Designing a minibinder against a Bacillus 3D domain protein

A site made largely of loops poses a chemical problem: many of its backbone groups are exposed, and a binder that displaces their water must offer hydrogen bonds in return. The target here, a 3D domain-containing protein from the Bacillus cereus group, presents glycine-rich loops beside a few strand residues, with both positive and negative charges nearby. Every structure and binding outcome below comes from computation rather than experiment.

Target sequence: MREAKESARPVMPEKTSSDKSDPPTAKDTSVSKTIMGIGTAYTLNEPGVTGITASGKTIQPGMIAMDRSVPMGTRVRITCDSYPYINGIYTVEDRGGAIKGNIVDIYMTDADRMNDFGRRDIKIEFLN

Starting minibinder, 87 residues: MSEEKRKRIIKEFRETMEDLGYSSANAGKYPPPPFIPDPETYRRDTLTYLSIRKRLEKGEYTATEEELKKLTPEVRELVLKFIKKLQ

Predicted starting complex, target first:
Amino acid sequence: MREAKESARPVMPEKTSSDKSDPPTAKDTSVSKTIMGIGTAYTLNEPGVTGITASGKTIQPGMIAMDRSVPMGTRVRITCDSYPYINGIYTVEDRGGAIKGNIVDIYMTDADRMNDFGRRDIKIEFLN
Amino acid sequence: MSEEKRKRIIKEFRETMEDLGYSSANAGKYPPPPFIPDPETYRRDTLTYLSIRKRLEKGEYTATEEELKKLTPEVRELVLKFIKKLQ
């Protein structure tokens, strides 16, 4: 296959989401809980990955795996100061055997970016 | 059977399969279920289970002979167990 040069793409949810640069303090009213955790990443290039989440959806950028204590469909804002590229709003749609506690596994379309991200401290803000 | 009980049984089915390691975030990164001999079998189990689960979620409590043949014996038994609970 020759042509691996596509697919390396934008992968990540829009960090800014086209919102205004003047954030009202409404952030506090929409955030129910904030915790610190560990971010990891996964991609479809791994053996055994089906591309279908535990919730039964076709996996897409913006989806993550978290511990079962976090209901499917839960929206979170993730902030990683050491890797701001991934900052944004995500939806819990997946699970993993080692994705427990405060670990978040972030779906990425680009394996090089997944490897570059590695394992990093993140802030997790649960959105209502 | 009530709709609430049906939803609870299907939720239990999904969670049982997640605990065995049937999810995309688990596959390929972590050990597959101990009865899985290779990644292709793992993928086939996963896709077949998800197809069956979708049918159960629609209220059709069946699995085809072809689907049952595709599954490892361990997953086949779980599928049959939960279909029976729904019937």

In the starting model, the binder's first helix sets E15, E18 and D19 against target R68. A binder loop, including S23 through Y30, reaches target Y42, D105 and the stretch from D94 to A98. The second helix lies along target P47 to A54. Each trial makes one or more replacements in the best design so far.

Trial 1 is S24T, which is predicted to boost binding greatly over the starting design. The loop serine hydrogen-bonds to the backbone of target I52, whereas threonine bonds to target D94 and the R95 backbone. Its neighbors adjust: binder N26 gains contact with target Y42, and binder S23 loses its bond to target R95. Threonine keeps the hydroxyl and adds a methyl group, which may help seat the loop. S24T is carried forward.

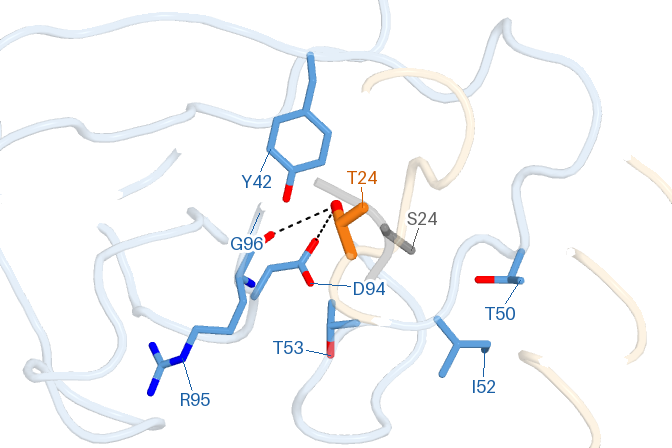
S24T near target Y42, I52, D94 and R95, with the old side chain gray, the new one orange and target residues blue. Throughout, dashed lines are the polar contacts of just the one model drawn; the discussion ignores those that don't recur across predictions.

Trial 2, P39N, is likely to be very detrimental to binding relative to the best design so far. Both proline and asparagine at this second-helix position rest against target P47, so the direct contact explains little. Proline's rigid ring may help set the local geometry, and some packing in the binder loop does change without it. P39 stays.

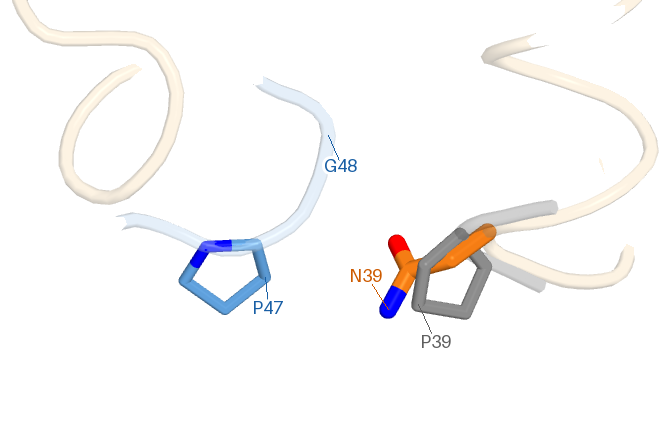
P39N beside target P47 and G48.

Under A25Y, in trial 3, predicted affinity moves sharply downward. The loop alanine fits against target G51, I52 and I59, while its backbone bonds to target T50, G51 and D94. With tyrosine, the binder cannot be placed reliably. An aromatic ring is probably too large where the backbones approach so closely, and it is not kept.

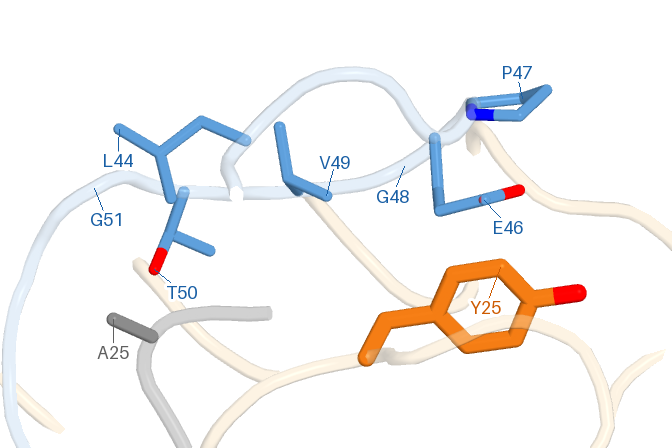
A25Y laid onto the earlier pose, near target L44 and E46 through G51.

Trial 4, A25S/A27K, probably leaves the binder holding the target much less tightly. Serine trades alanine's contacts for packing on target Y42 and bonds to the R95 backbone. Binder A27 only grazes target G48 and V49, while lysine reaches target E46. The new contacts apparently fail to repay the loop's rearrangement, though either replacement could be responsible. Both are dropped.

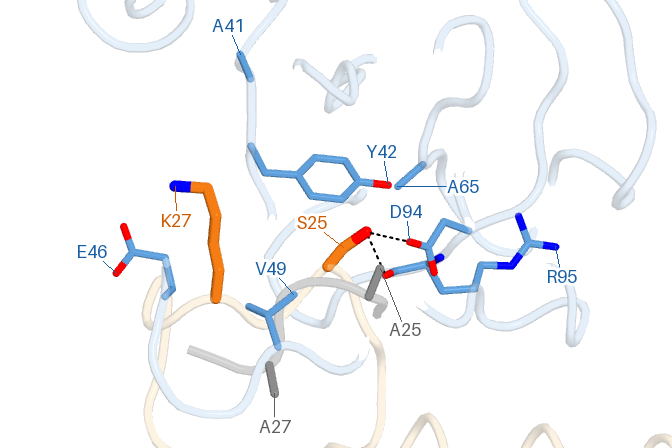
A25S/A27K near target Y42, E46 and R95, with the old binder laid onto the new pose.

In trial 5, computed affinity after R43P stands below that of the best design so far. From the second helix, arginine lies against target G48 and T50 and bonds to the V49 backbone. Proline makes no lasting contact, and the binder shifts. It cannot donate that hydrogen bond and may also distort the helix, so R43 remains.

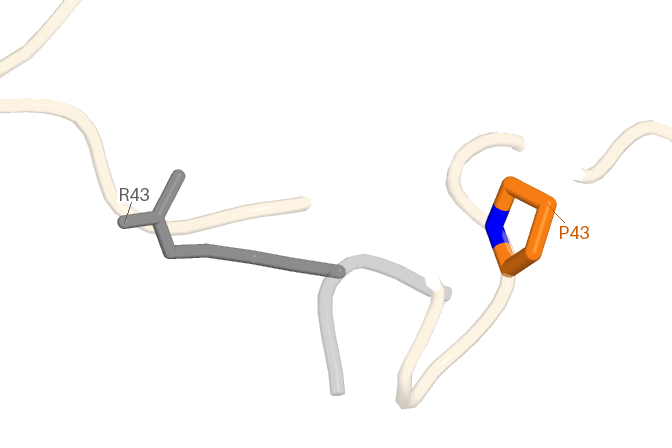
R43P with the old binder laid onto the new pose and no target residue close enough to draw.

Swapped into the best design so far, R43D in trial 6 severely impairs predicted binding and is discarded. No dependable bound arrangement emerges. Aspartate is short and negative, and like proline it cannot supply arginine's hydrogen bond to the backbone of target V49. Together, the two results suggest that this position benefits from a long donor side chain.

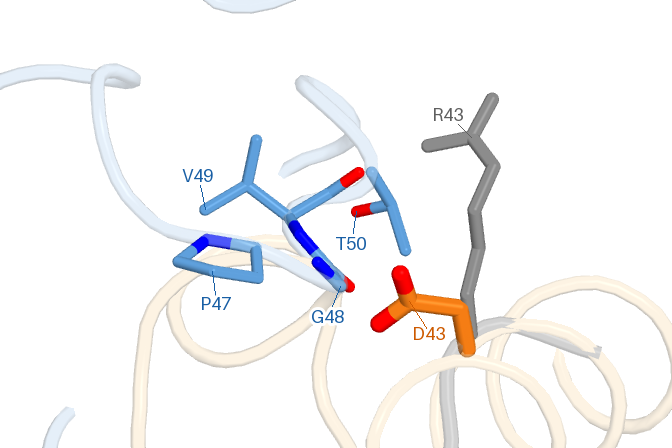
R43D laid onto the earlier pose, beside target P47 through T50.

Trial 7, L50H/S51A, is likely to be beneficial for binding. In the second helix, leucine's contact with target I52 gives way to histidine's contact with target G56, and binder R53 loses its bond to the backbone of target A54. Binder position 51 has no consistent target contact either way. Histidine may suit this partly polar edge, or alanine may stabilize the helix, but their effects cannot be separated. Both are carried forward.

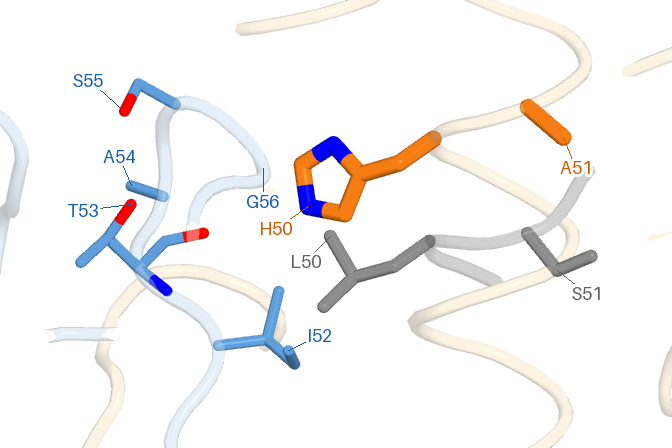
L50H/S51A alongside target I52 through G56.

Under A25R, in trial 8, modelled affinity falls steeply. In the best design so far, binder A25 now nestles against target Y42 and D94, with its backbone bonded to D94. Arginine holds no stable contact with the target. Although the nearby aspartate might seem an inviting partner, there appears to be too little room for so long a side chain. Alanine stays.

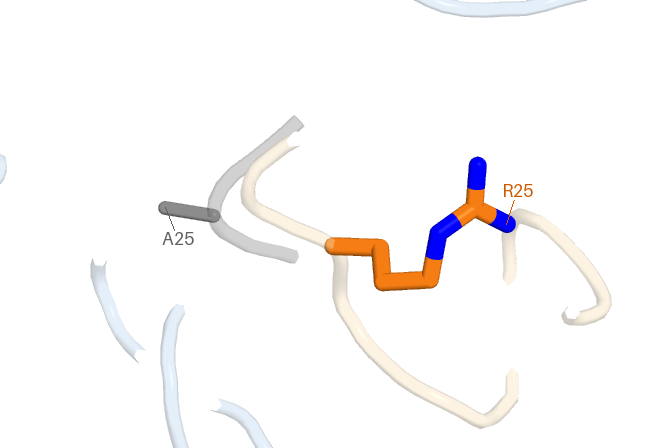
A25R with the old binder laid onto the new pose and no target residue within drawing range.

Trial 9, E15R/A25I, probably leaves the binder attached far less tightly and is set aside. Beforehand, binder E15 touches target R68 and binder A25 touches target Y42 and D94; afterward, there is no trustworthy placement. Repulsion between arginines and crowding by the branched isoleucine are both plausible, and this pair alone cannot distinguish them.

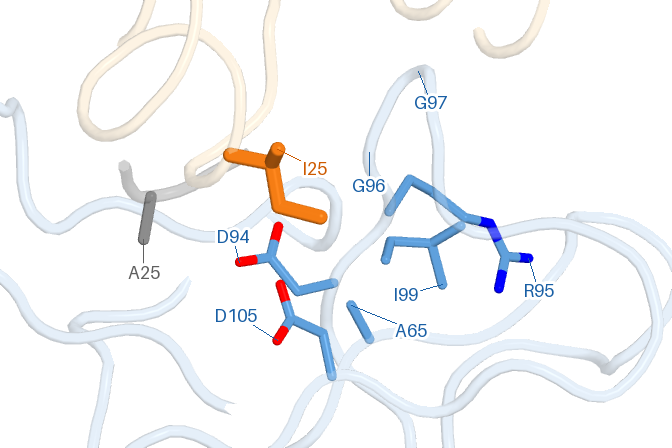
A25I laid onto the earlier pose, near target A65, D94, R95 and D105.

In trial 10, predicted affinity after E15R alone stands far below that of the best design so far. Again the binder finds no convincing position. Glutamate in the first helix complements target R68, while arginine presumably repels it. This replacement is enough to cause a large loss, so the previous trial says little about isoleucine itself. E15 is retained.

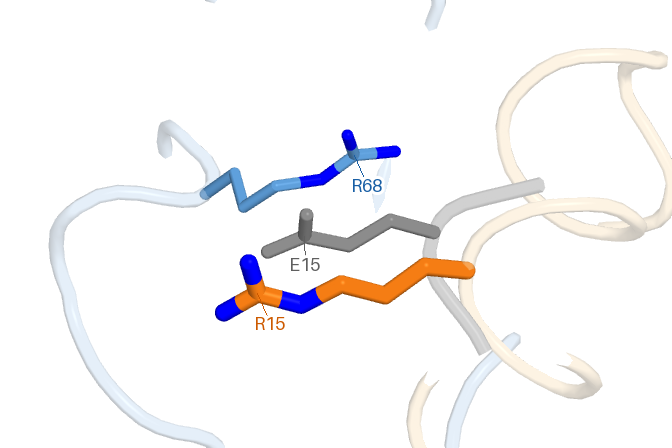
E15R beside target R68.

Trial 11 swaps in A25L, which is expected to impair binding badly. Leucine keeps contact with target Y42 and reaches R95, G96, I99 and D105, but alanine's backbone bond to target D94 is gone. Touching more residues need not mean a better fit: the added bulk may push the loop out of its hydrogen-bonding position. Leucine is not adopted.

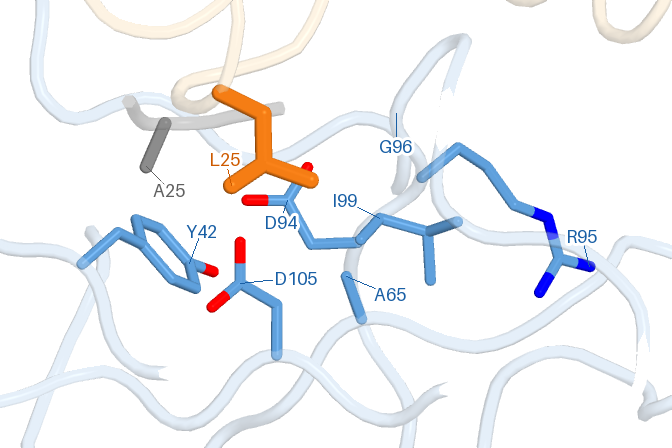
A25L among target Y42, D94, I99 and D105, with the old binder laid onto the new pose.

Trial 12, Y22P, is likely to be strongly detrimental to binding. The loop tyrosine only brushes target A54, and proline has no persistent contact, so the contacts hardly explain a loss this large. Proline restricts backbone angles and removes an amide hydrogen, which may misshape the binding loop that follows. Y22 stays.

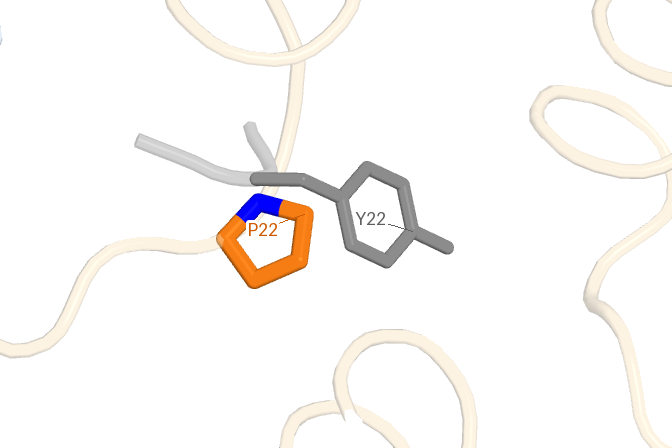
Y22P, with no target residue near enough to be shown.

Under P34K, in trial 13, computed affinity moves upward. Neither residue at this loop position steadily touches the target. Elsewhere, however, binder T24 gains contact with target V49, binder Y30 with target G97, and the binder's own Y42 with target G48. The benefit seems indirect, perhaps because removing proline lets the loop settle more closely. P34K is carried forward.

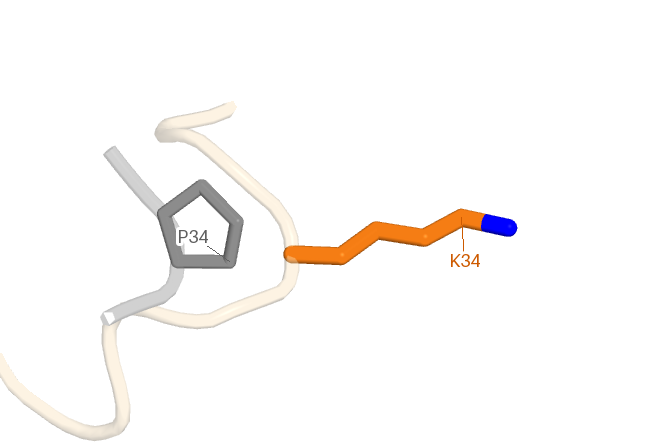
P34K, with no target residue close enough to draw.

Trial 14, R14D/A27I, probably leaves binding much weaker. Binder R14, in the first helix, lightly touches target A54, and binder A27 sits against target V49. Neither new residue maintains a contact, the binder shifts, and its T24 loses hold of target G51. Isoleucine may crowd the loop, although the charge reversal could also matter. Neither is kept.

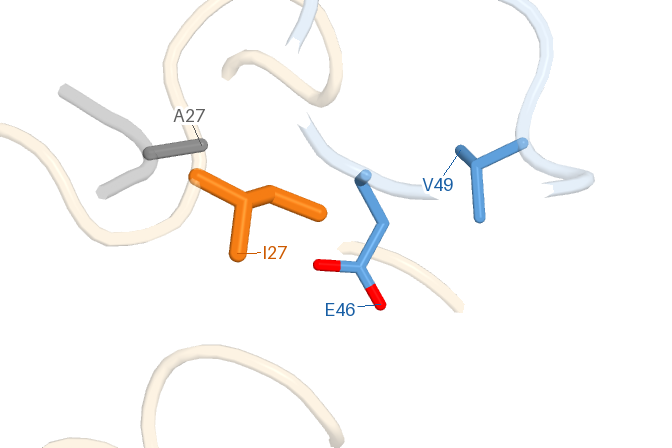
A27I near target E46 and V49.

In trial 15, modelled affinity after E18K/D19L stands far below that of the best design so far. Binder E18 forms salt bridges with target R68 and R95, and binder D19 also pairs with R68. The variant docks differently, with lysine at target A41 and D105 and leucine against target T40, A98 and I103. Removing the acidic pair probably unmoors the first helix from the arginines. The variant is dropped.

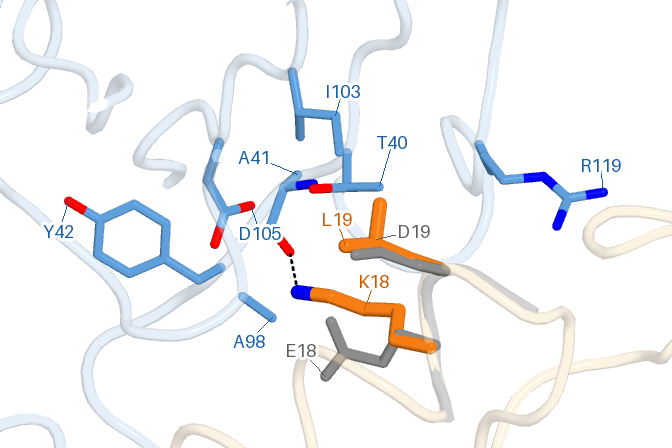
E18K/D19L near target T40, A41, A98 and D105, with the old binder laid onto the new pose.

Swapped in for trial 16, R14Y/E18R greatly impairs predicted binding. With binder R14's faint contact to target A54 and binder E18's salt bridges both disturbed, no reliable complex is found. A positive residue facing target R68 and R95 is a reasonable suspect, as in the previous trial, but neither trial changes E18 alone. Both original residues remain.

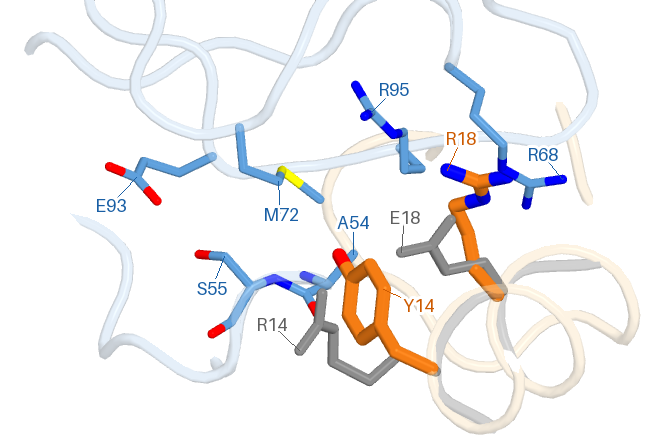
R14Y/E18R laid onto the earlier pose, near target A54, R68 and R95.

Trial 17, R53K/K54E, is likely to be highly detrimental to binding and is not kept. Both original second-helix residues merely skim target G56. The new lysine skims target A54, and glutamate has no regular partner. The binder shifts, its E18 and S23 losing contact with target A54 and its T24 with target Y42. Such light original contacts do not explain the shift, though altered charge may contribute.

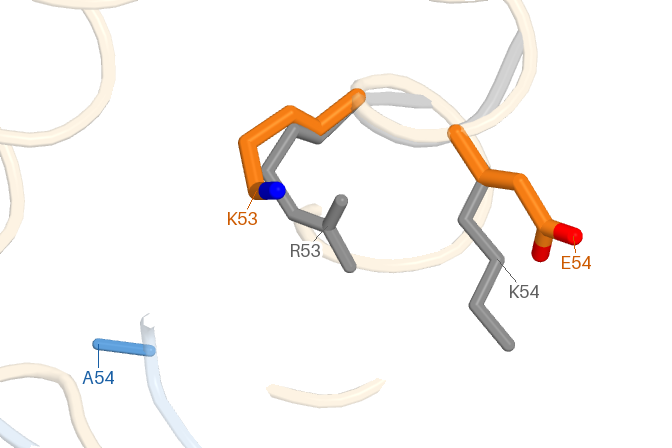
R53K/K54E near target A54, with the old binder laid onto the new pose.

Under D19F/A25F, in trial 18, expected affinity drops a long way. The binder has no credible docking position. One phenylalanine removes the charge that pairs with target R68, and the other puts a large ring where alanine fits against target Y42 and D94. Either could account for the loss, and both are discarded.

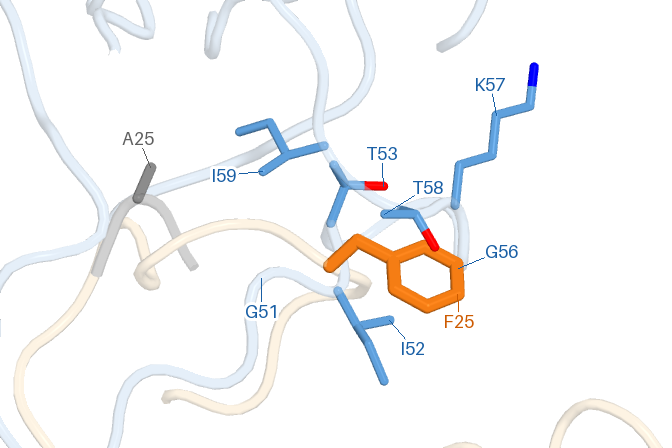
A25F laid onto the earlier pose, near target G51, I52, T53 and I59.

Trial 19, R14V/A25N, probably leaves the binder holding the target less tightly. Valine, like arginine, only grazes target A54. Asparagine preserves the backbone bond to target D94 and adds a bond to target D105, but binder E18 loses its salt bridge to target R95 and binder E15 its backbone bond to target R68. Local gains may thus be paid for elsewhere, though neither replacement is isolated. The pair is not adopted.

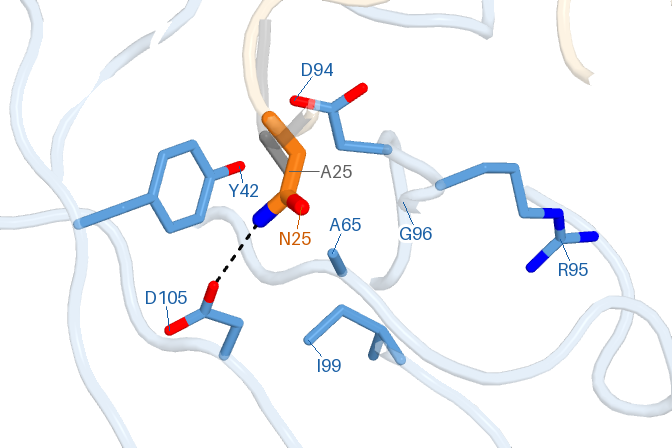
A25N among target Y42, A65, D94 and D105.

The best design overall carries S24T/P34K/L50H/S51A. It is predicted to bind far better than the start, and its interface is modelled with confidence.

Final sequence: MSEEKRKRIIKEFRETMEDLGYSTANAGKYPPPKFIPDPETYRRDTLTYHAIRKRLEKGEYTATEEELKKLTPEVRELVLKFIKKLQ

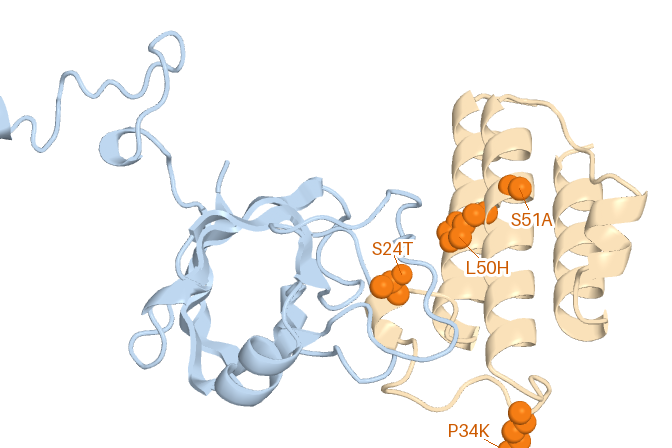
The whole final complex, with the target pale blue, the binder pale orange and the side chains that differ from the start as orange spheres.

For this target, the predictions favor an acidic first helix, with binder E15, E18 and D19 facing target R68 and E18 also reaching target R95. Positive charge there is best avoided, most clearly at position 15. In the second helix, they favor proline at 39 and a long hydrogen-bond donor, arginine, at 43, while binder T46 and L47 cover target T50. Histidine at 50, which touches target I52 in the final model, is favored together with alanine at 51.

In the binder loop, the predictions favor small residues that let the backbones meet. Threonine suits position 24, where it finally rests on target Y42, V49 and G51 and bonds to the G51 and I52 backbones. Position 25 is best left as alanine, since every variant with something larger fares worse, although several carry another replacement too. Binder N26, K29 and Y30 add contacts with target G97, D105 and A98 respectively, but are untested. Finally, residues with little or no target contact still matter: the predictions favor lysine over proline at 34, keeping the R53 and K54 pair, and avoiding proline at 22.